Mutating a minibinder against a GyrI-like protein

The target is a GyrI-like domain-containing protein from Micrococcales.

Target sequence: MSEKNPETSPDIKSTDLQEKPTAVLRETVPMNALREFFDRAYRSVMTAVQQQNVQLAGPPFALYRGMPTDVVDVEAGFPLAAPYPGGGAQGGESGVTAGVLPAGRALEAMHVGPYDTLPETYSAVMARMQAEGLTPGDAMWEYYLSDPATEPDPAAWKTLIVWPVA

Starting binder sequence: MKSLREEIREAAKKYGLNLSDYGDIDEYIKTHSEKEVKRAVVYLIVDVEDQEEASSELIKILAKHGPEYIFAVIPQMYYYDKYGRR

In silico complex, binder last:
């Protein structure tokens, strides 16, 4: 039997990201209104992307600017295979606009499990930044890799945290 | 300085809050670790999301004492309730 304690921190990787185009809805939302926002955002982005005939290139994500408080500056949407052509700066009638997930150095951490243990993963990422003298970026995002409709066991859910650093 | 436990106790009293899955909140915060209390507050925020003043105050308390726990509130509200809560 191994003497190693099985309580290990999540794997955190430093990655040089390439820029990814996105389609998003961005709002400043009270945290207790986020359920309505996310439901509307992902539906609106999917409709807009279909109308523009642009292909998705990854899972749904949420990008947060600044640390969330009782009010959250959030972008929700999907990475795309090509830049989103619609909406301009104002997003047209749907509100959906072109965005990017920025290039550059980031820490990536895969969280496996239910969301009530997610703080342990964020604590580990923040501890890694402090230990290496890294400055957290103003924005960070989460990819939601599991669909609860097809993966009902929360212990198997995967959330990829991506936090740019300098 | 008010501790997490003091602030949660005061908010629970002010708004008449209780934890449906964790029993009496006043007893819970006395008998559990600070990490366990922060996790329970995440669930409490989700449970009272339709009580705007209560949820907002709990979110502010949590952001002050354990900002990394705020990241759990967001997906817990969206994904858990959409697929897992009645």
């Amino acid at each position: 039997m191994s003497e190693k304690n099985p309580e290990t921190s999540p794997d955190i990787k430093s990655t040089d990201l390439q820029e990814k185009p996105t389609a998003v809805l961005r709002e400043t939302v009270p945290m207790n209104a986020l359920r309505e926002f996310f439901d509307r955002a992902y539906r609106s982005v999917m409709t807009a992307v279909q109308q523009q005939n642009v292909q998705l290139a990854g899972p749904p994500f949420a990008l947060y600017r600044g640390m969330p408080t009782d009010v959250v500056d959030v972008e929700a949407g999907f990475p795309l295979a090509a830049p989103y052509p619609g909406g301009g700066a104002q997003g047209g009638e749907s509100g959906v606009t072109a965005g990017v997930l920025p290039a550059g150095r980031a820490l990536e951490a895969m969280h496996v499990g239910p969301y009530d243990t997610l703080p342990e993963t964020y604590s580990a990422v923040m501890a890694r930044m402090q230990a290496e003298g890294l400055t957290p970026g103003d924005a960070m995002w989460e990819y939601y890799l599991s669909d609860p409709a097809t993966e009902p066991d929360p212990a198997a859910w995967k959330t990829l945290i991506v936090w740019p650093v300098a | 300085m008010k501790s997490l436990r003091e602030e949660i106790r005061e908010a629970a009293k002010k708004y008449g809050l209780n934890l449906s899955d964790y029993g009496d909140i006043d007893e819970y915060i006395k008998t559990h670790s600070e990490k366990e209390v922060k996790r329970a507050v995440v669930y409490l925020i989700v449970d009272v999301e339709d009580q705007e003043e209560a949820s907002s105050e709990l979110i502010k308390i949590l952001a002050k004492h354990g900002p990394e726990y705020i990241f759990a509130v967001i997906p817990q509200m969206y994904y858990y309730d959409k697929y897992g809560r009645r």

All structures and outcomes here are computed predictions, untested by experiment.

How does predicted affinity change with the binder mutations Ile59Lys + Phe71Asn? It falls, and the starting design stays. Ile59, in helix 4, originally lies against target Met31 and Asp70, while Phe71, in helix 5, nestles among target Met67, Pro68, Tyr122, Met140 and Trp163. The mutant cannot be placed reliably, but both replacements are polar and probably sacrifice hydrophobic packing.

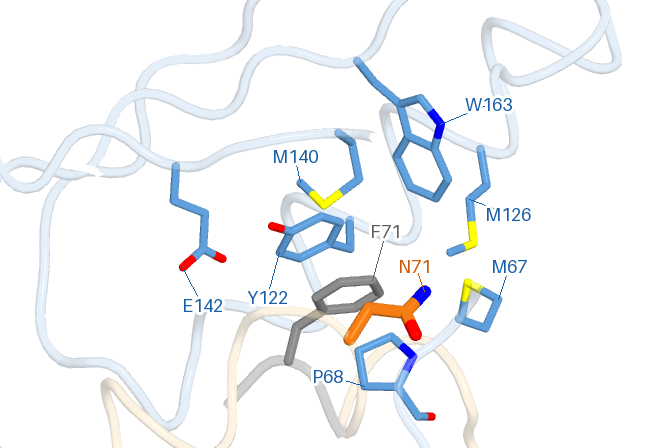
Phe71Asn is overlaid on the earlier pose, with the old side chain gray, the new one orange and target residues, including Met67, Tyr122 and Met140, blue. Here and below, any dashes link polar atoms that lie close in one sampled model; the text goes by what most predictions agree on, which may be fewer bonds.

What happens to binding with Lys60Arg + Phe71Asp? It is predicted to become much weaker, so neither is kept. The mutant's position on the target is uncertain. Arginine could in principle preserve Lys60's salt bridge to target Asp70, whereas burying a charged aspartate in Phe71's hydrophobic pocket is likely to be costly.

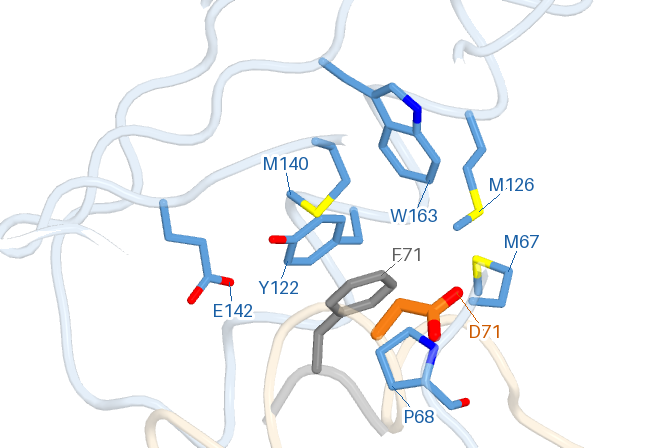
Phe71Asp is overlaid on the earlier pose beside target Pro68, Tyr122 and Met140.

Does Phe71Tyr + Lys82Asn disrupt association with the target? No, predicted association is about the same, and the starting design remains. Tyrosine keeps most of phenylalanine's neighbors, though not target Met67, suggesting that the pocket accepts another aromatic ring. Binder position 82 has no lasting contact before or after.

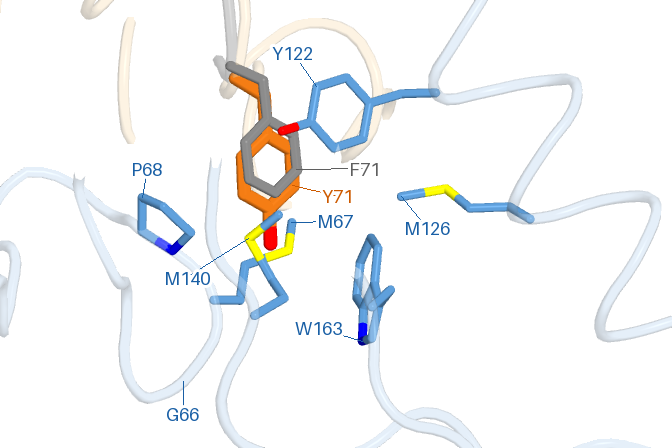
Phe71Tyr appears with target Pro68, Tyr122, Met140 and Trp163.

What does Tyr43Arg + Gln51Asn do to predicted affinity? It holds steady, and the pair is not adopted. Tyr43, in helix 3, touches and hydrogen-bonds to target Asp116; arginine does neither, so that bond seems dispensable here. Binder loop position 51 has no steady partner in either form.

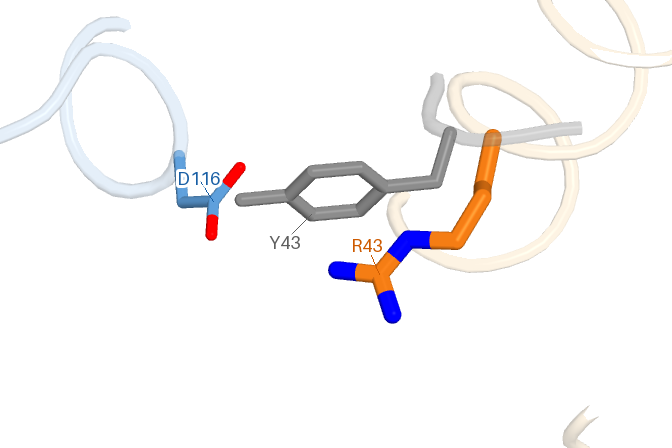
Tyr43Arg is shown with target Asp116.

What happens to binding if we choose Ile70Met + Gln76Leu? It is predicted to improve, making this the best design so far. In helix 5, Met70 retains isoleucine's contacts with target Met31 and Pro68, and Leu76 rests against target Tyr115 and Asp116, which glutamine only grazed. Better packing may outweigh the loss of a hydrogen bond and a salt bridge to target Asp70, though neither mutation can be credited alone.

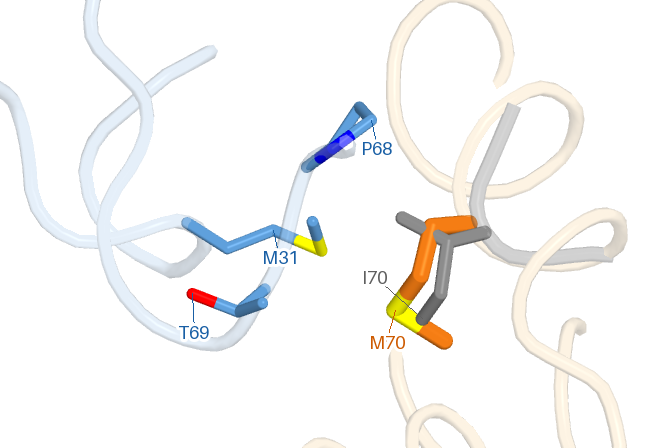
Ile70Met appears beside target Met31, Pro68 and Thr69.

Does Phe71Leu + Leu76Lys disrupt association? Yes, modelled association weakens, and both are dropped. Leu71 reaches target Pro68 and Tyr122 but misses Met67 and Met140, while Lys76 keeps target Tyr115 and loses Asp116. An underfilled pocket and a charge replacing a hydrophobic side chain could both contribute.

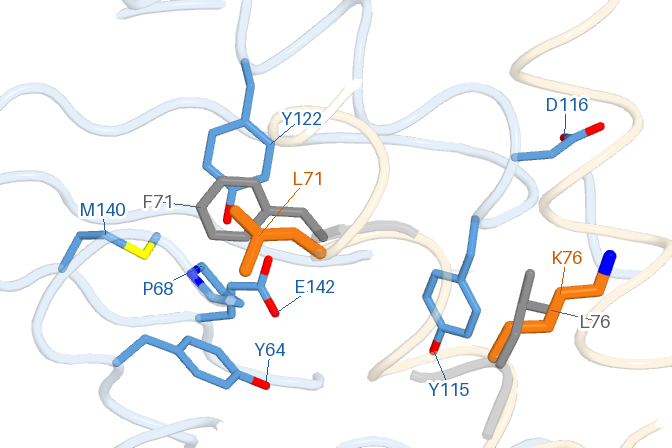
Phe71Leu + Leu76Lys is shown with target Pro68, Tyr115, Asp116 and Tyr122.

How does predicted affinity respond to Asn18Asp + Val73Ile? It rises, and both mutations carry forward. Binder loop position 18 has no steady target contact either way. In helix 5, Ile73 meets target Met31 as valine did, and binder Met70 now also reaches target Thr69. The larger side chain may fit more snugly, but the contacts reveal little.

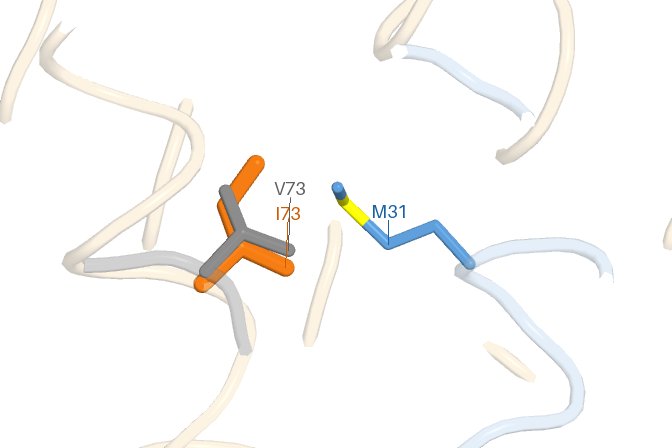
Val73Ile is shown beside target Met31.

What becomes of binding with Pro67Ala + Ala72Gly? It is predicted to weaken, so the best design so far stands. Binder position 67 only brushes target Met67 in either form. Ala72 sits against target Pro119, which glycine scarcely reaches. Losing that methyl group, along with glycine's tendency to loosen helices, is a plausible explanation.

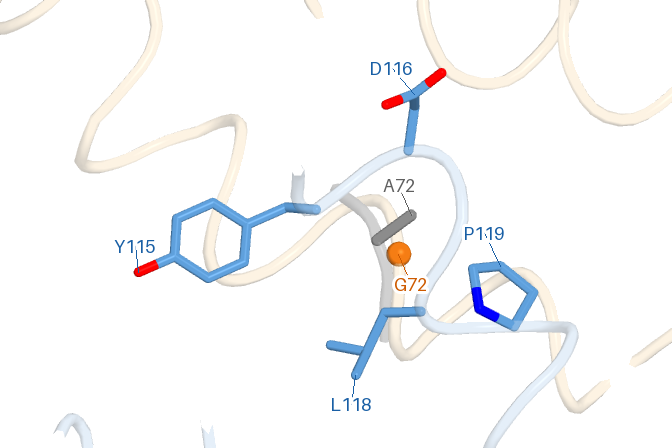
Ala72Gly appears with target Tyr115, Leu118 and Pro119.

Does Pro75Met + Met77Tyr disrupt association? No, predicted association strengthens, and both join the best design so far. Met75 keeps proline's contact with target Tyr115 and adds Tyr144. Tyr77 adds target Met31 while retaining Asn32 and a backbone hydrogen bond to target Arg35. Broader packing may explain the gain, and removing a proline from within helix 5 may also relieve strain.

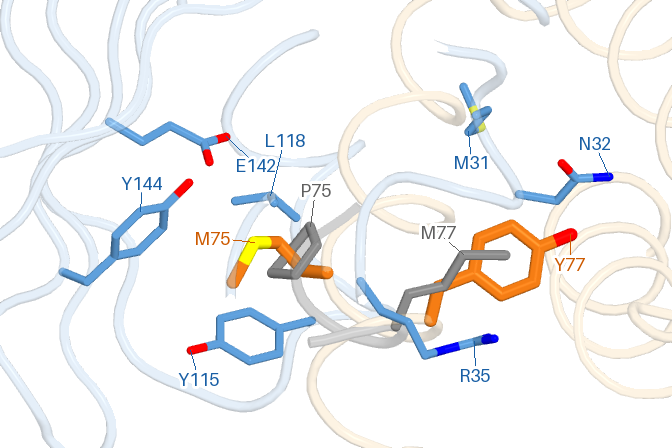
Pro75Met + Met77Tyr is shown with target Met31, Asn32, Arg35, Tyr115 and Tyr144.

What change in predicted affinity follows Val48Leu + Tyr79Glu? Essentially none, and neither is kept. Position 48, in helix 3, makes no lasting target contact. In helix 5, Glu79 stays against target Tyr115 and exchanges Pro148 for Trp157, suggesting some latitude at this position.

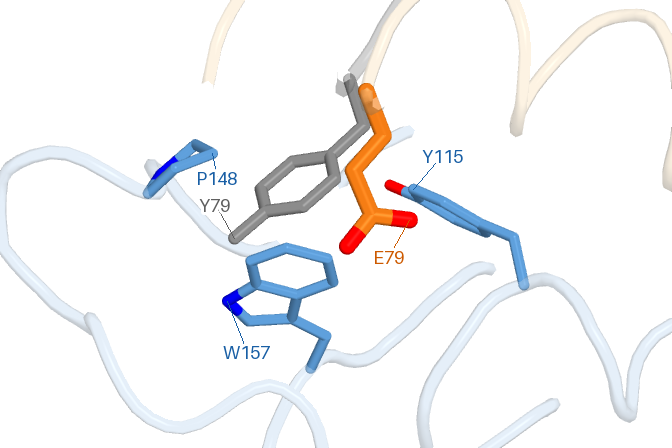
Tyr79Glu appears with target Tyr115, Pro148 and Trp157.

How does binding fare with Ile74Pro + Tyr79Glu? It gets weaker in the prediction, and the mutant is set aside. Ile74 fits among target Met31, Leu34, Phe38, Tyr64 and Pro68; proline loses the last of these, and Glu79 touches only target Tyr115. Since Tyr79Glu is tolerated in the previous mutant, suspicion falls on proline, which may distort helix 5.

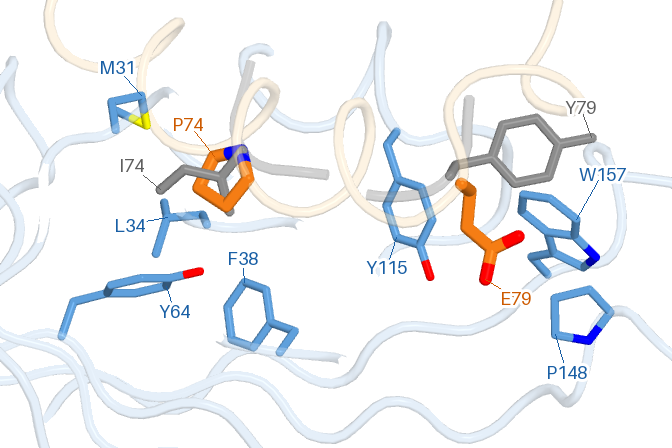
Ile74Pro + Tyr79Glu is shown with target Met31, Leu34, Phe38, Tyr64 and Tyr115.

Is association disrupted by Pro67Val + Phe71Leu? Yes, it is predicted to suffer severely, and neither is retained. In the best design so far, Pro67 contacts target Met67, and Phe71 is surrounded by target Tyr64, Met67, Pro68, Leu118, Tyr122 and Met140. No dependable bound arrangement emerges for the mutant. Leucine may again underfill the pocket, but valine's share is unknown.

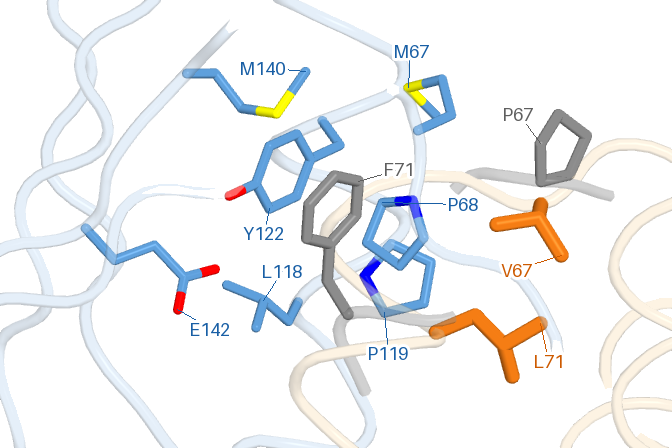
Pro67Val + Phe71Leu is overlaid on the earlier pose near target Met67, Pro68 and Tyr122.

How does Arg39Asp + Ser55Glu affect predicted affinity? It falls, so both are discarded. Arg39, in helix 3, forms a salt bridge with target Asp116, which aspartate cannot make and may repel. Glu55, in helix 4, gains a hydrogen bond to target Asn32, apparently too little to offset the losses, which include some helix 5 contacts.

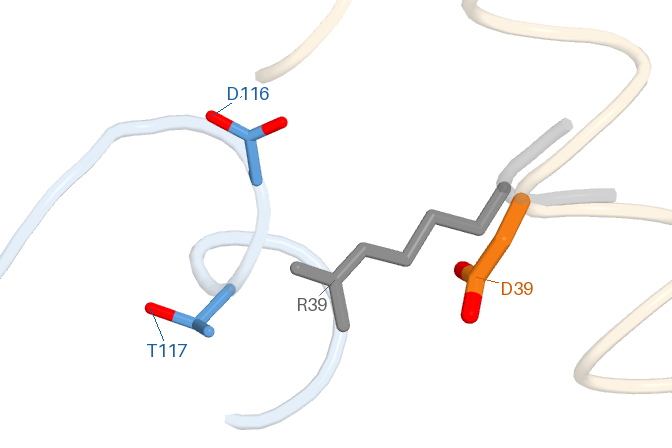
Arg39Asp appears with target Asp116 and Thr117.

What happens to binding if we go with Glu68Phe + Asp81Pro? Predicted binding is roughly unchanged, and the best design so far stays. Phe68 gives up a hydrogen bond to target Ser123 but spreads onto target Met67, Tyr122, Met126 and Trp163. Pro81, later in helix 5, still touches target Arg35 but loses the salt bridge. A gain and a loss may be cancelling.

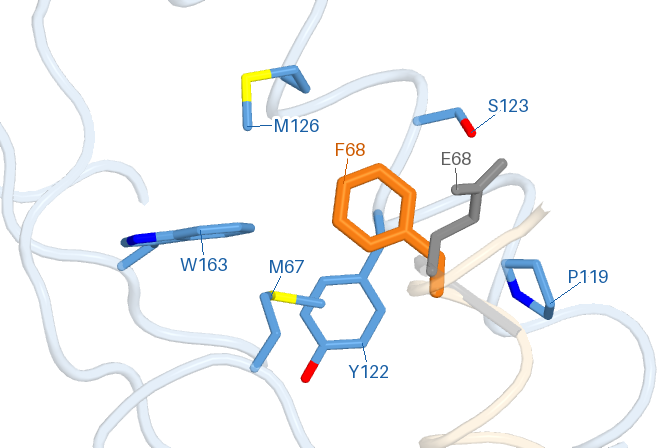
Glu68Phe is shown with target Met67, Pro119, Tyr122, Ser123, Met126 and Trp163.

Does Glu49Phe + Ile74Trp disrupt association? Yes, modelled association is far weaker, and the pair is rejected. Binder loop residue 49 trades its salt bridge with target Arg35 for contact with Met31 and Asn32. Trp74 reaches target Tyr144 and hydrogen-bonds to Tyr64 but loses Met31 and Pro68. Its bulk may shift helix 5, consistent with binder Glu68 and Tyr77 losing their hydrogen bonds, though the missing salt bridge could matter too.

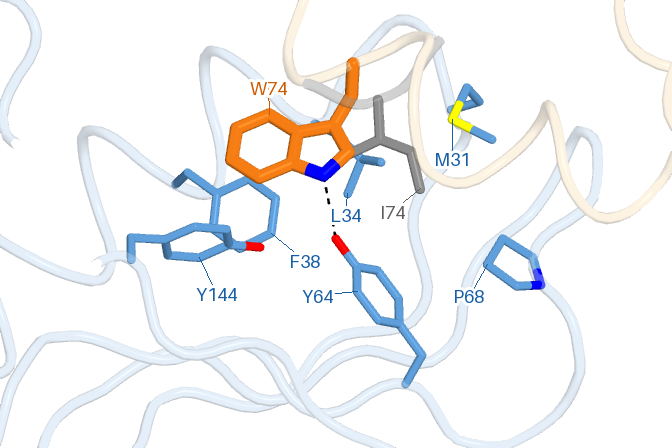
Ile74Trp appears among target Leu34, Phe38, Tyr64 and Tyr144.

Where does predicted affinity go with Met70Phe + Asp81Asn? It falls sharply, and neither carries forward. Phe70 has the same target neighbors as methionine, while neutral Asn81 loses the salt bridge to target Arg35. Binder Tyr77's backbone bond to that arginine also disappears. The mutant containing Asp81Pro loses the same bridge without a net penalty, so the rigid ring at 70 may contribute; the contacts do not settle it.

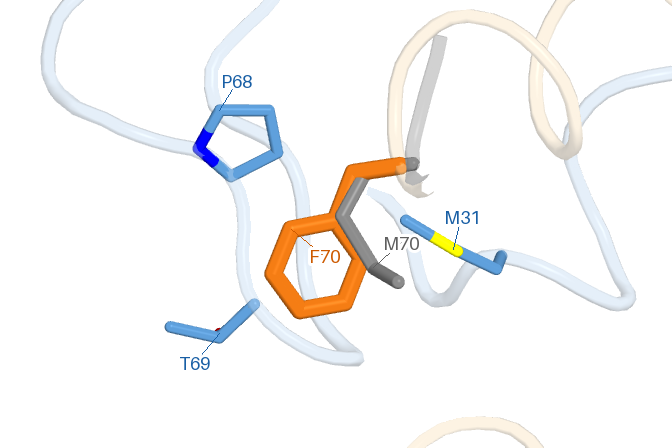
Met70Phe is shown beside target Met31, Pro68 and Thr69.

The best design overall carries Asn18Asp + Ile70Met + Val73Ile + Pro75Met + Gln76Leu + Met77Tyr. It is predicted to bind far better than the starting design, with a confidently modelled interface.

Final binder sequence: MKSLREEIREAAKKYGLDLSDYGDIDEYIKTHSEKEVKRAVVYLIVDVEDQEEASSELIKILAKHGPEYMFAIIMLYYYYDKYGRR

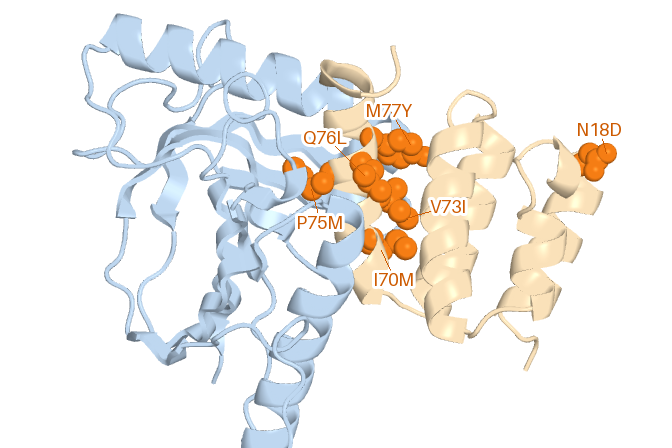
The final complex shows the target in pale blue, the binder in pale orange and the side chains that differ from the start as orange spheres.

The predictions favor an interface carried by hydrophobic side chains on binder helix 5. Position 71 suits an aromatic ring, phenylalanine or tyrosine, against target Pro68, Tyr122 and Met140, and position 74 suits isoleucine beside target Leu34 and Phe38. Around these, the favored set is Met70, Ile73 and Tyr77 on target Met31, Met75 and Leu76 on target Tyr115, and Ala72 on target Pro119. Charged partners complete the interface: binder Arg39 for target Asp116, and binder Glu49 and Asp81 for target Arg35.

Because the mutations come in pairs, individual effects remain inferences. With that caution, the predictions argue against asparagine, aspartate or leucine at binder position 71, glycine at 72, proline or tryptophan at 74, charge reversal at 39, and adding bulk at 70 or 74 while giving up a salt bridge to target Arg35.